User: The target is a bacterial precorrin-2 dehydrogenase, or possibly one domain of it: MGLMLELQPSLGPVLVVGGGKVALRKARAAAEAGFAVTVVAPHIASEFEALGVRCIERPVEERDLDDAAIVFACTNDREVNRQVGAWARARRLPVVVADSPEESTAFSPAIHRDGDLVVGVATNGASPRLAQHVRDRIAAAIGTGWASRVERARRERQRGTGRVEEEAE

The starting design is a 72-residue minibinder: LRRLIRELREAVERGDEDAAYRILVEMDRELERNADSPRGRRKLNEVRQVLYDPDDEWDNARDFAEAIRDFS

The two are predicted to dock like this:
């Protein structure tokens, strides 16, 4: 069984090990979520330039994990992915090892997002395709328009609590 | 494997998600049986990254099909 949490960017930076298409998607998602991202790989695709993330073109080293709060091992080299997974586990860092669920301590859920509303579907690694199918059915069932509803709820909570200004803190 | 690569590209071109994922599963099995070389193991790794990631799964399969040519 897994534990579902929404991690906040204040946790720290995301390390993405890999420079190809899978790594790009992970880096983009983390950057869009507001995390600082560092990408490390011997060869990094030019598409990473548009993301505004930190790119380091060399093989990954153990010290690269020292600042990371979350790790993605997304290379096309089984041994590199295994090693990064081992380094992350030794540090008790959450790690997704893209080619090996058994080496991972975190799994990417299937995500549906509507503004600040987020729905994640996880199957504890049993079936990514089933997770996507269920995610799509939930998205269809709840419809659109949640971004504005969530934003209204946020404004009402701030008004009701009396804590609406940073200076009052 | 060349047959599976061609079939994968064809399934992606016609938008047949179910066929694409069945083909990827078959590629995984064939590569596992025959992945004695570093190149073969890299391809197995790449197929598994697509199969195990539910996020943007269709885009990953499409990008993989475009990137993969053959193993010769």
């Amino acid at each position: 069984m897994g534990l579902m949490l929404e991690l906040q960017p204040s946790l720290g930076p995301v390390l993405v090990v890999g420079g190809g298409k899978v790594a790009l998607r992970k880096a983009r998602a983390a950057a869009e979520a507001g995390f600082a991202v560092t990408v490390v790989a011997p060869h990094i695709a030019s598409e990473f330039e548009a993301l505004g993330v930190r790119c380091i073109e060399r093989p990954v080293e153990e010290r690269d994990l020292d600042d990371a709060a979350i790790v993605f091992a997304c290379t096309n080299d089984r041994e590199v992915n295994r090693q990064v997974g081992a380094w992350a586990r030794a540090r008790r860092l959450p790690v997704v090892v893209a080619d090996s669920p058994e080496e991972s301590t975190a799994f990417s859920p299937a995500i549906h997002r509507d503004g600040d509303l987020v729905v994640g579907v996880a199957t504890n690694g049993a079936s990514p395709r089933l997770a996507q199918h269920v995610r799509d059915r939930i998205a269809a069932a709840i419809g659109t328009g949640w971004a504005s509803r969530v934003e209204r709820a946020r404004r009402e909570r701030q008004r009701g609590t009396g804590r609406v200004e940073e200076e009052a803190e | 494997l060349r047959r599976l690569i061609r079939e994968l590209r064809e399934a992606v071109e016609r938008g047949d998600e179910d066929a694409a994922y069945r083909i990827l599963v078959e590629m995984d099995r064939e590569l596992e049986r025959n992945a004695d070389s570093p190149r073969g193991r890299r391809k197995l790794n790449e197929v598994r990254q697509v199969l195990y990631d539910p996020d943007d799964e269709w885009d990953n399969a499409r990008d993989f099909a475009e990137a993969i040519r053959d193993f010769s």

What is the site like?

Advisor: It includes the target's basic Lys21, Arg25, Lys26, Arg129 and Arg135, polar Asn76 and Gln132, acidic Asp99, and nonpolar Pro101 and Ile111. The starting binder has no reliable placement on it. Every structure and binding effect here is computed, not measured.

User: What happens to binding when the binder carries aspartate in place of Gln49?

Advisor: Predicted binding deteriorates. This adds a negative charge to helix 3, but neither version docks convincingly, so contacts cannot explain the drop.

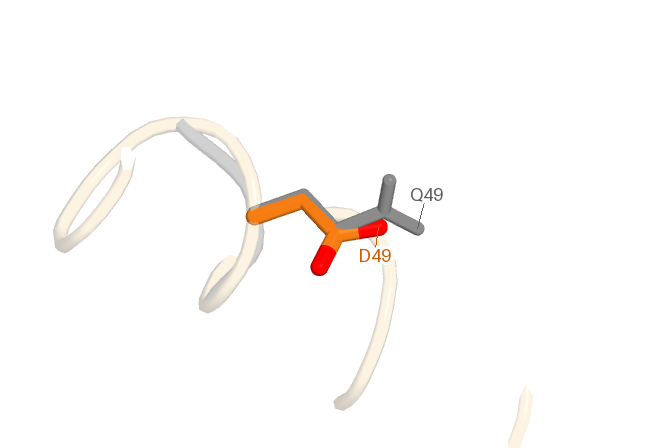
Aspartate (orange) in place of Gln49 (gray), with the old binder overlaid on the new pose and no target residue (blue elsewhere) near enough to draw. Each close-up shows one of several predicted models, with close polar atoms joined by dashes; some don't hold up in repeat predictions, and the text doesn't count them.

User: In what direction, if any, would glutamine in place of Asn45, plus asparagine in place of Asp63, move binding?

Advisor: Downward, by prediction. One lengthens an amide in helix 3 and the other removes a charge from helix 4. The pose stays uncertain, and their effects cannot be separated.

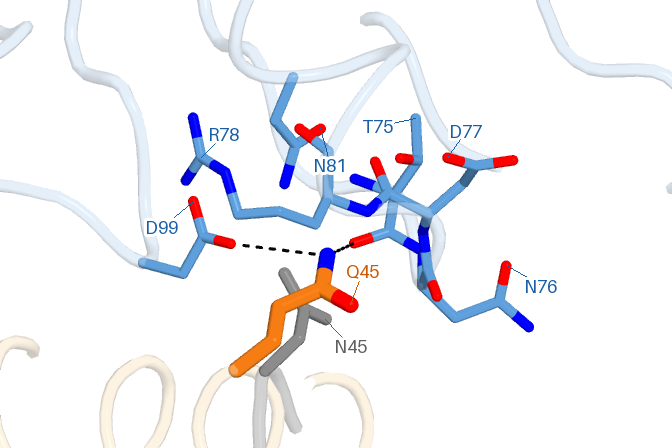
Glutamine in place of Asn45, near target Asn76, Arg78 and Asp99.

User: Do glutamine in place of Asp18 and leucine in place of Pro54 make the binder stickier?

Advisor: No, it is predicted to be less sticky. Helix 2 loses a charge and the loop after helix 3 loses a rigid proline, with no dependable pose to show which matters.

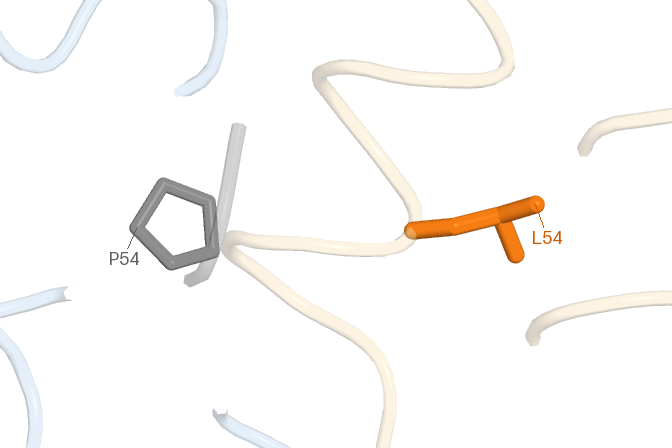
Leucine in place of Pro54, with the old binder overlaid on the new pose and no target residue near enough to draw.

User: Does proline in place of Glu17 make the association less stable?

Advisor: No, modelled stability is about the same. This helix 2 replacement leaves the placement unresolved.

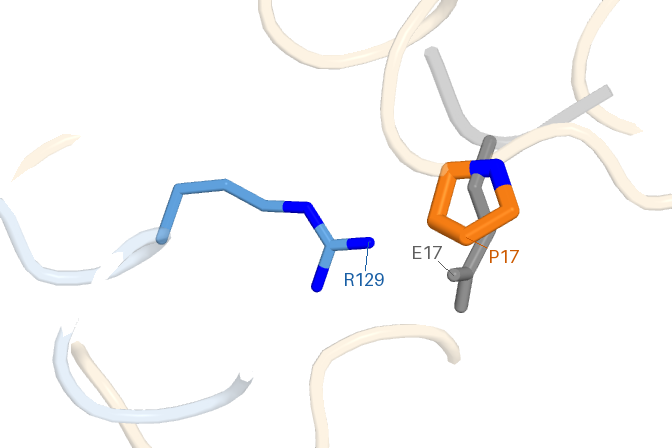
Proline in place of Glu17, with target Arg129.

User: What happens with leucine in place of Asn45?

Advisor: Predicted binding stays level. A nonpolar side chain here does not settle the pose, and the starting design remains the current lead.

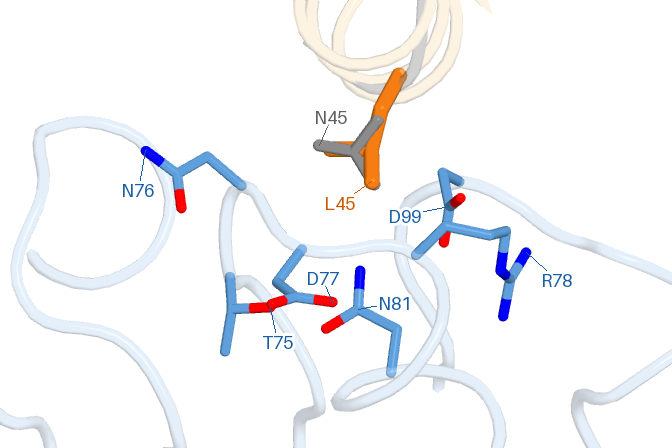
Leucine in place of Asn45, near target Asn76, Arg78 and Asp99.

User: Which way, if any, would glutamine in place of Asp55 move binding?

Advisor: Upward, in the predictions. The binder now takes a definite pose, with its loop residue Gln55 resting against target Ile111. A longer, neutral side chain plausibly suits that nonpolar neighbour better than a carboxylate, which is costly to strip of water. This design becomes the current lead.

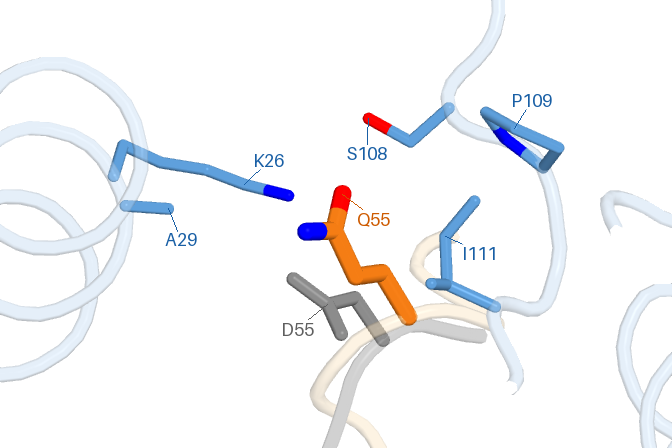
Glutamine in place of Asp55, near target Lys26, Pro109 and Ile111.

User: Does aspartate in place of Asn60 make the binder stickier?

Advisor: No, less sticky, as modelled. In helix 4, a hydrogen bond to target Arg25 becomes a salt bridge. Binder Asp53 also pairs with Arg25, while Gln55 and Asp63 gain bonds to target Arg135 and Lys21, respectively. However, binder Asp59 loses its hold on Arg25, and Glu57 its hydrogen bond to target Gln132. The rearrangement seems to cost more than it returns.

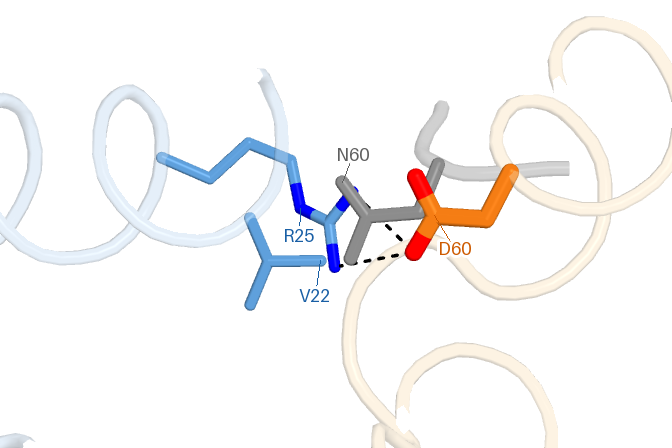
Aspartate in place of Asn60, with target Val22 and Arg25.

User: Does phenylalanine in place of Gln55 make the association less stable?

Advisor: Yes, it is predicted to be far less stable. Where glutamine lies against target Ile111, phenylalanine leaves the binder without a reliable pose. Since aspartate also fares worse, the spot may need a neutral side chain that is still slender and polar.

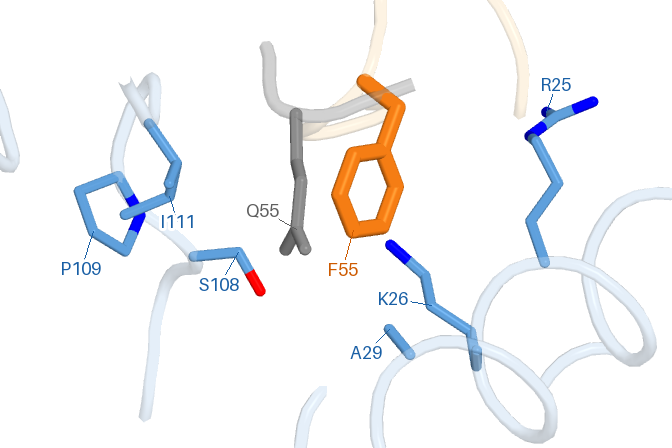
Phenylalanine in place of Gln55, near target Lys26, Pro109 and Ile111.

User: What happens with asparagine in place of Asp56?

Advisor: Binding is expected to deteriorate. Asp56, in the loop, leans on target Arg25 and forms a salt bridge with Lys26; asparagine instead makes a backbone hydrogen bond to target Gln132. Binder Pro54 and Gln55 gain contacts, but Glu57 loses target Arg129 and Gln132. The charge may help position the loop.

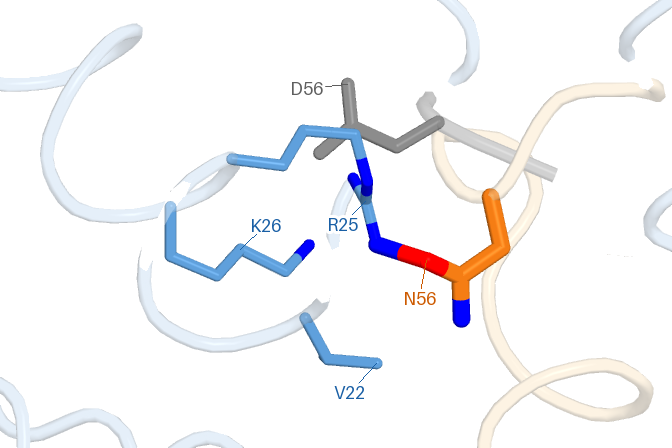
Asparagine in place of Asp56, with target Val22, Arg25 and Lys26.

User: In what direction, if any, would glutamate in place of Arg42, plus asparagine in place of Tyr52, move binding?

Advisor: Upward, by prediction, and both helix 3 replacements enter the current lead. Position 42 touches target Asn76 either way, while position 52 keeps target Pro101 but leaves Asp99. Binder Gln55 gains a hydrogen bond to target Arg135, and binder Asp59 loses its salt bridge to target Arg25. Glutamate may suit this largely basic site, or the smaller asparagine may ease the fit, but neither can be credited alone.

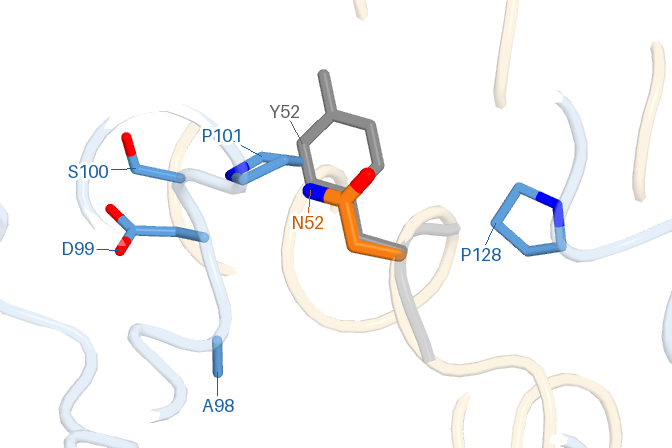
Asparagine in place of Tyr52, near target Asp99, Pro101 and Pro128.

User: Does glutamine in place of Asn60 make the binder stickier?

Advisor: No, it is computed to be less sticky. The longer amide touches target Arg25 without the hydrogen bond. Despite new contacts with target Val22 and Gln132, binder Asp56 loses target Arg25 and Lys26, and binder Glu57 its salt bridge to target Arg129. Given the aspartate result, both length and neutrality seem to matter here.

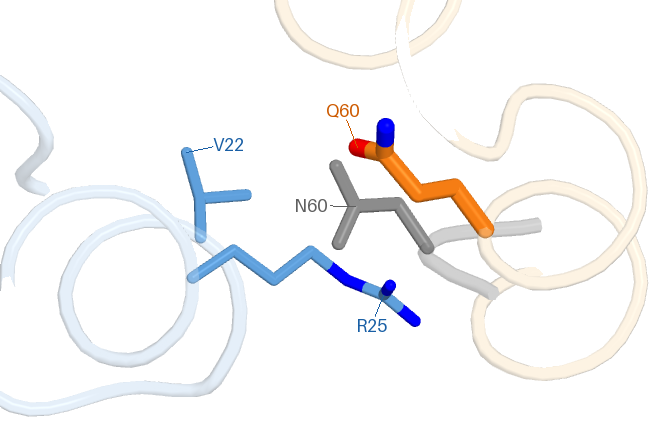
Glutamine in place of Asn60, with target Val22 and Arg25.

User: Does valine in place of Asn45 make the association less stable?

Advisor: No, the modelled association becomes more stable, and valine joins the current lead. It gives up a hydrogen bond to target Asp99 but still sits against Asn76 and Asp99, and adds Arg78. Its compact, branched shape may fit snugly there. Leucine and glutamine bring no gain, but those designs lack a settled pose, and glutamine comes with a second replacement.

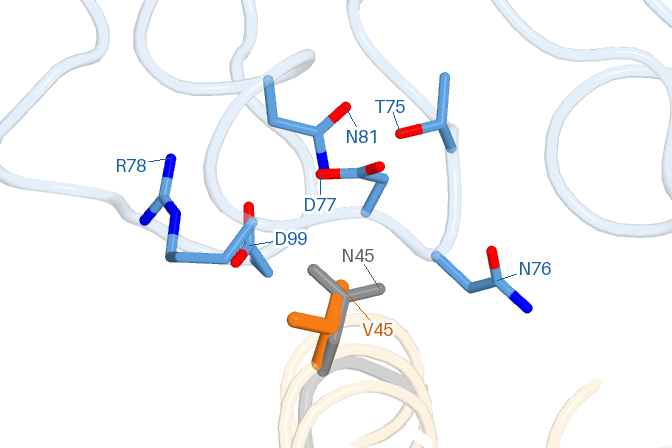
Valine in place of Asn45, near target Asn76, Arg78 and Asp99.

User: What happens with leucine in place of Ile5?

Advisor: Predicted binding deteriorates. Neither residue, in helix 1, keeps contact with the target. Binder Asp56 loses its salt bridge to target Lys26, suggesting an indirect shift, but the cause is unclear.

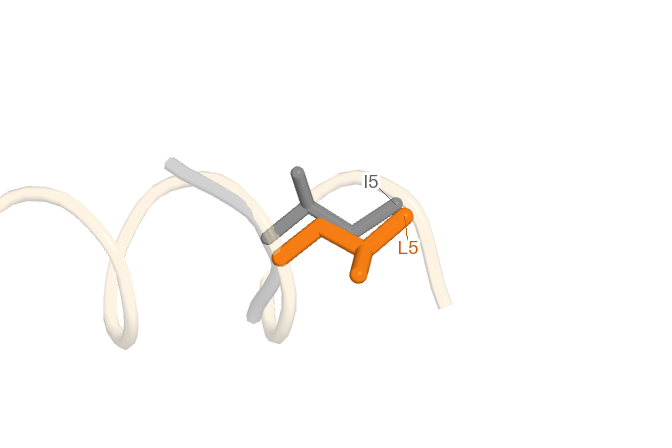
Leucine in place of Ile5, with no target residue near enough to draw.

User: Which way, if any, would serine in place of Asp53 move binding?

Advisor: Downward, as computed. This loop position trades a salt bridge with target Lys26 for a backbone hydrogen bond to Gln132. Binder Asp56 also loses Lys26, and binder Glu57 touches Gln132 without hydrogen bonding. Depriving the lysine of both acidic partners is a plausible cost.

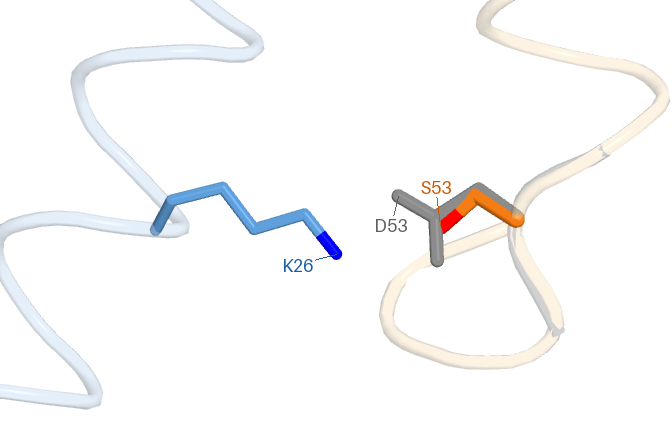
Serine in place of Asp53, with target Lys26.

User: Does glutamate in place of Asp59 make the binder stickier?

Advisor: No, it is predicted to be about equally sticky, so aspartate stays. Either acid in helix 4 rests on target Arg25. Binder Asp56 again loses target Lys26, so losing that bridge alone need not be costly.

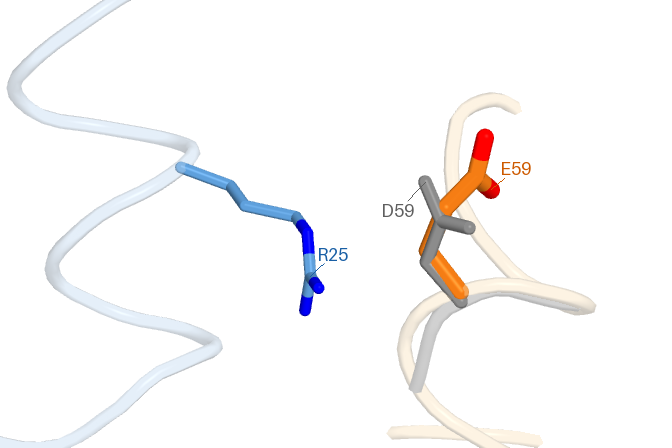
Glutamate in place of Asp59, with target Arg25.

User: Does lysine in place of Glu17 make the association less stable?

Advisor: No, expected stability is about the same, and glutamate stays. Both only graze target Arg129, which may be why reversing the charge matters little.

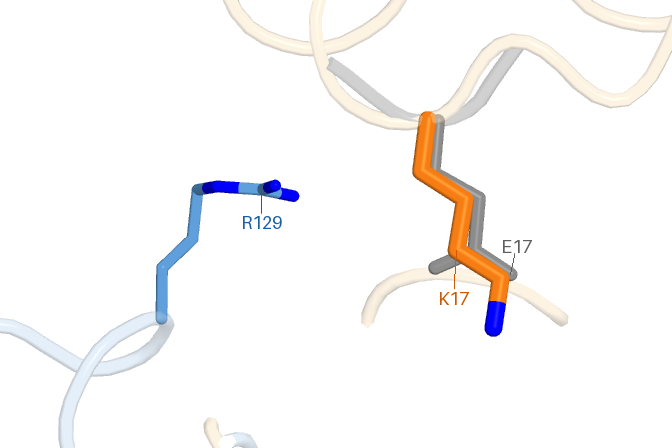
Lysine in place of Glu17, with target Arg129.

User: Which design is best overall?

Advisor: The one with glutamate in place of Arg42, valine in place of Asn45, asparagine in place of Tyr52 and glutamine in place of Asp55. It is predicted to bind far better than the start, with a confidently modelled interface.

Its sequence is: LRRLIRELREAVERGDEDAAYRILVEMDRELERNADSPRGREKLVEVRQVLNDPQDEWDNARDFAEAIRDFS

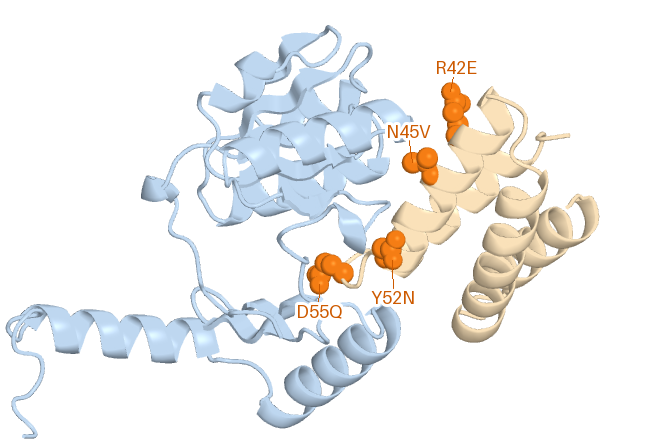
The final complex, with the target pale blue, the binder pale orange and side chains that differ from the start as orange spheres.

User: What does this target want from a binder?

Advisor: The predictions favor acids facing its basic residues: binder Asp53 and Asp56 at target Lys26, Asp63 at target Lys21 and Arg25, and Asp18 at target Arg129. Either acid serves at position 59.

They also favor neutral amides at two binder positions: Gln55, which lies against target Ile111 and hydrogen bonds to its backbone and to Arg135, and Asn60, which hydrogen bonds to target Arg25. Nearby, binder Pro54 rests on target Pro109, Ala110 and Pro128, and binder Glu57 hydrogen bonds to target Gln132.

Along helix 3, compact Val45 and the Glu42 and Asn52 pair are favored, with Glu46, Arg48 and Gln49 completing the surface around target Asn76 and Asp99.

The predictions argue against aspartate or phenylalanine at binder position 55, aspartate or glutamine at 60, aspartate at 49, leucine at 5, and removing the charge at 53 or 56. Even at this basic site, an extra salt bridge can be a poor trade when it displaces neighbouring contacts.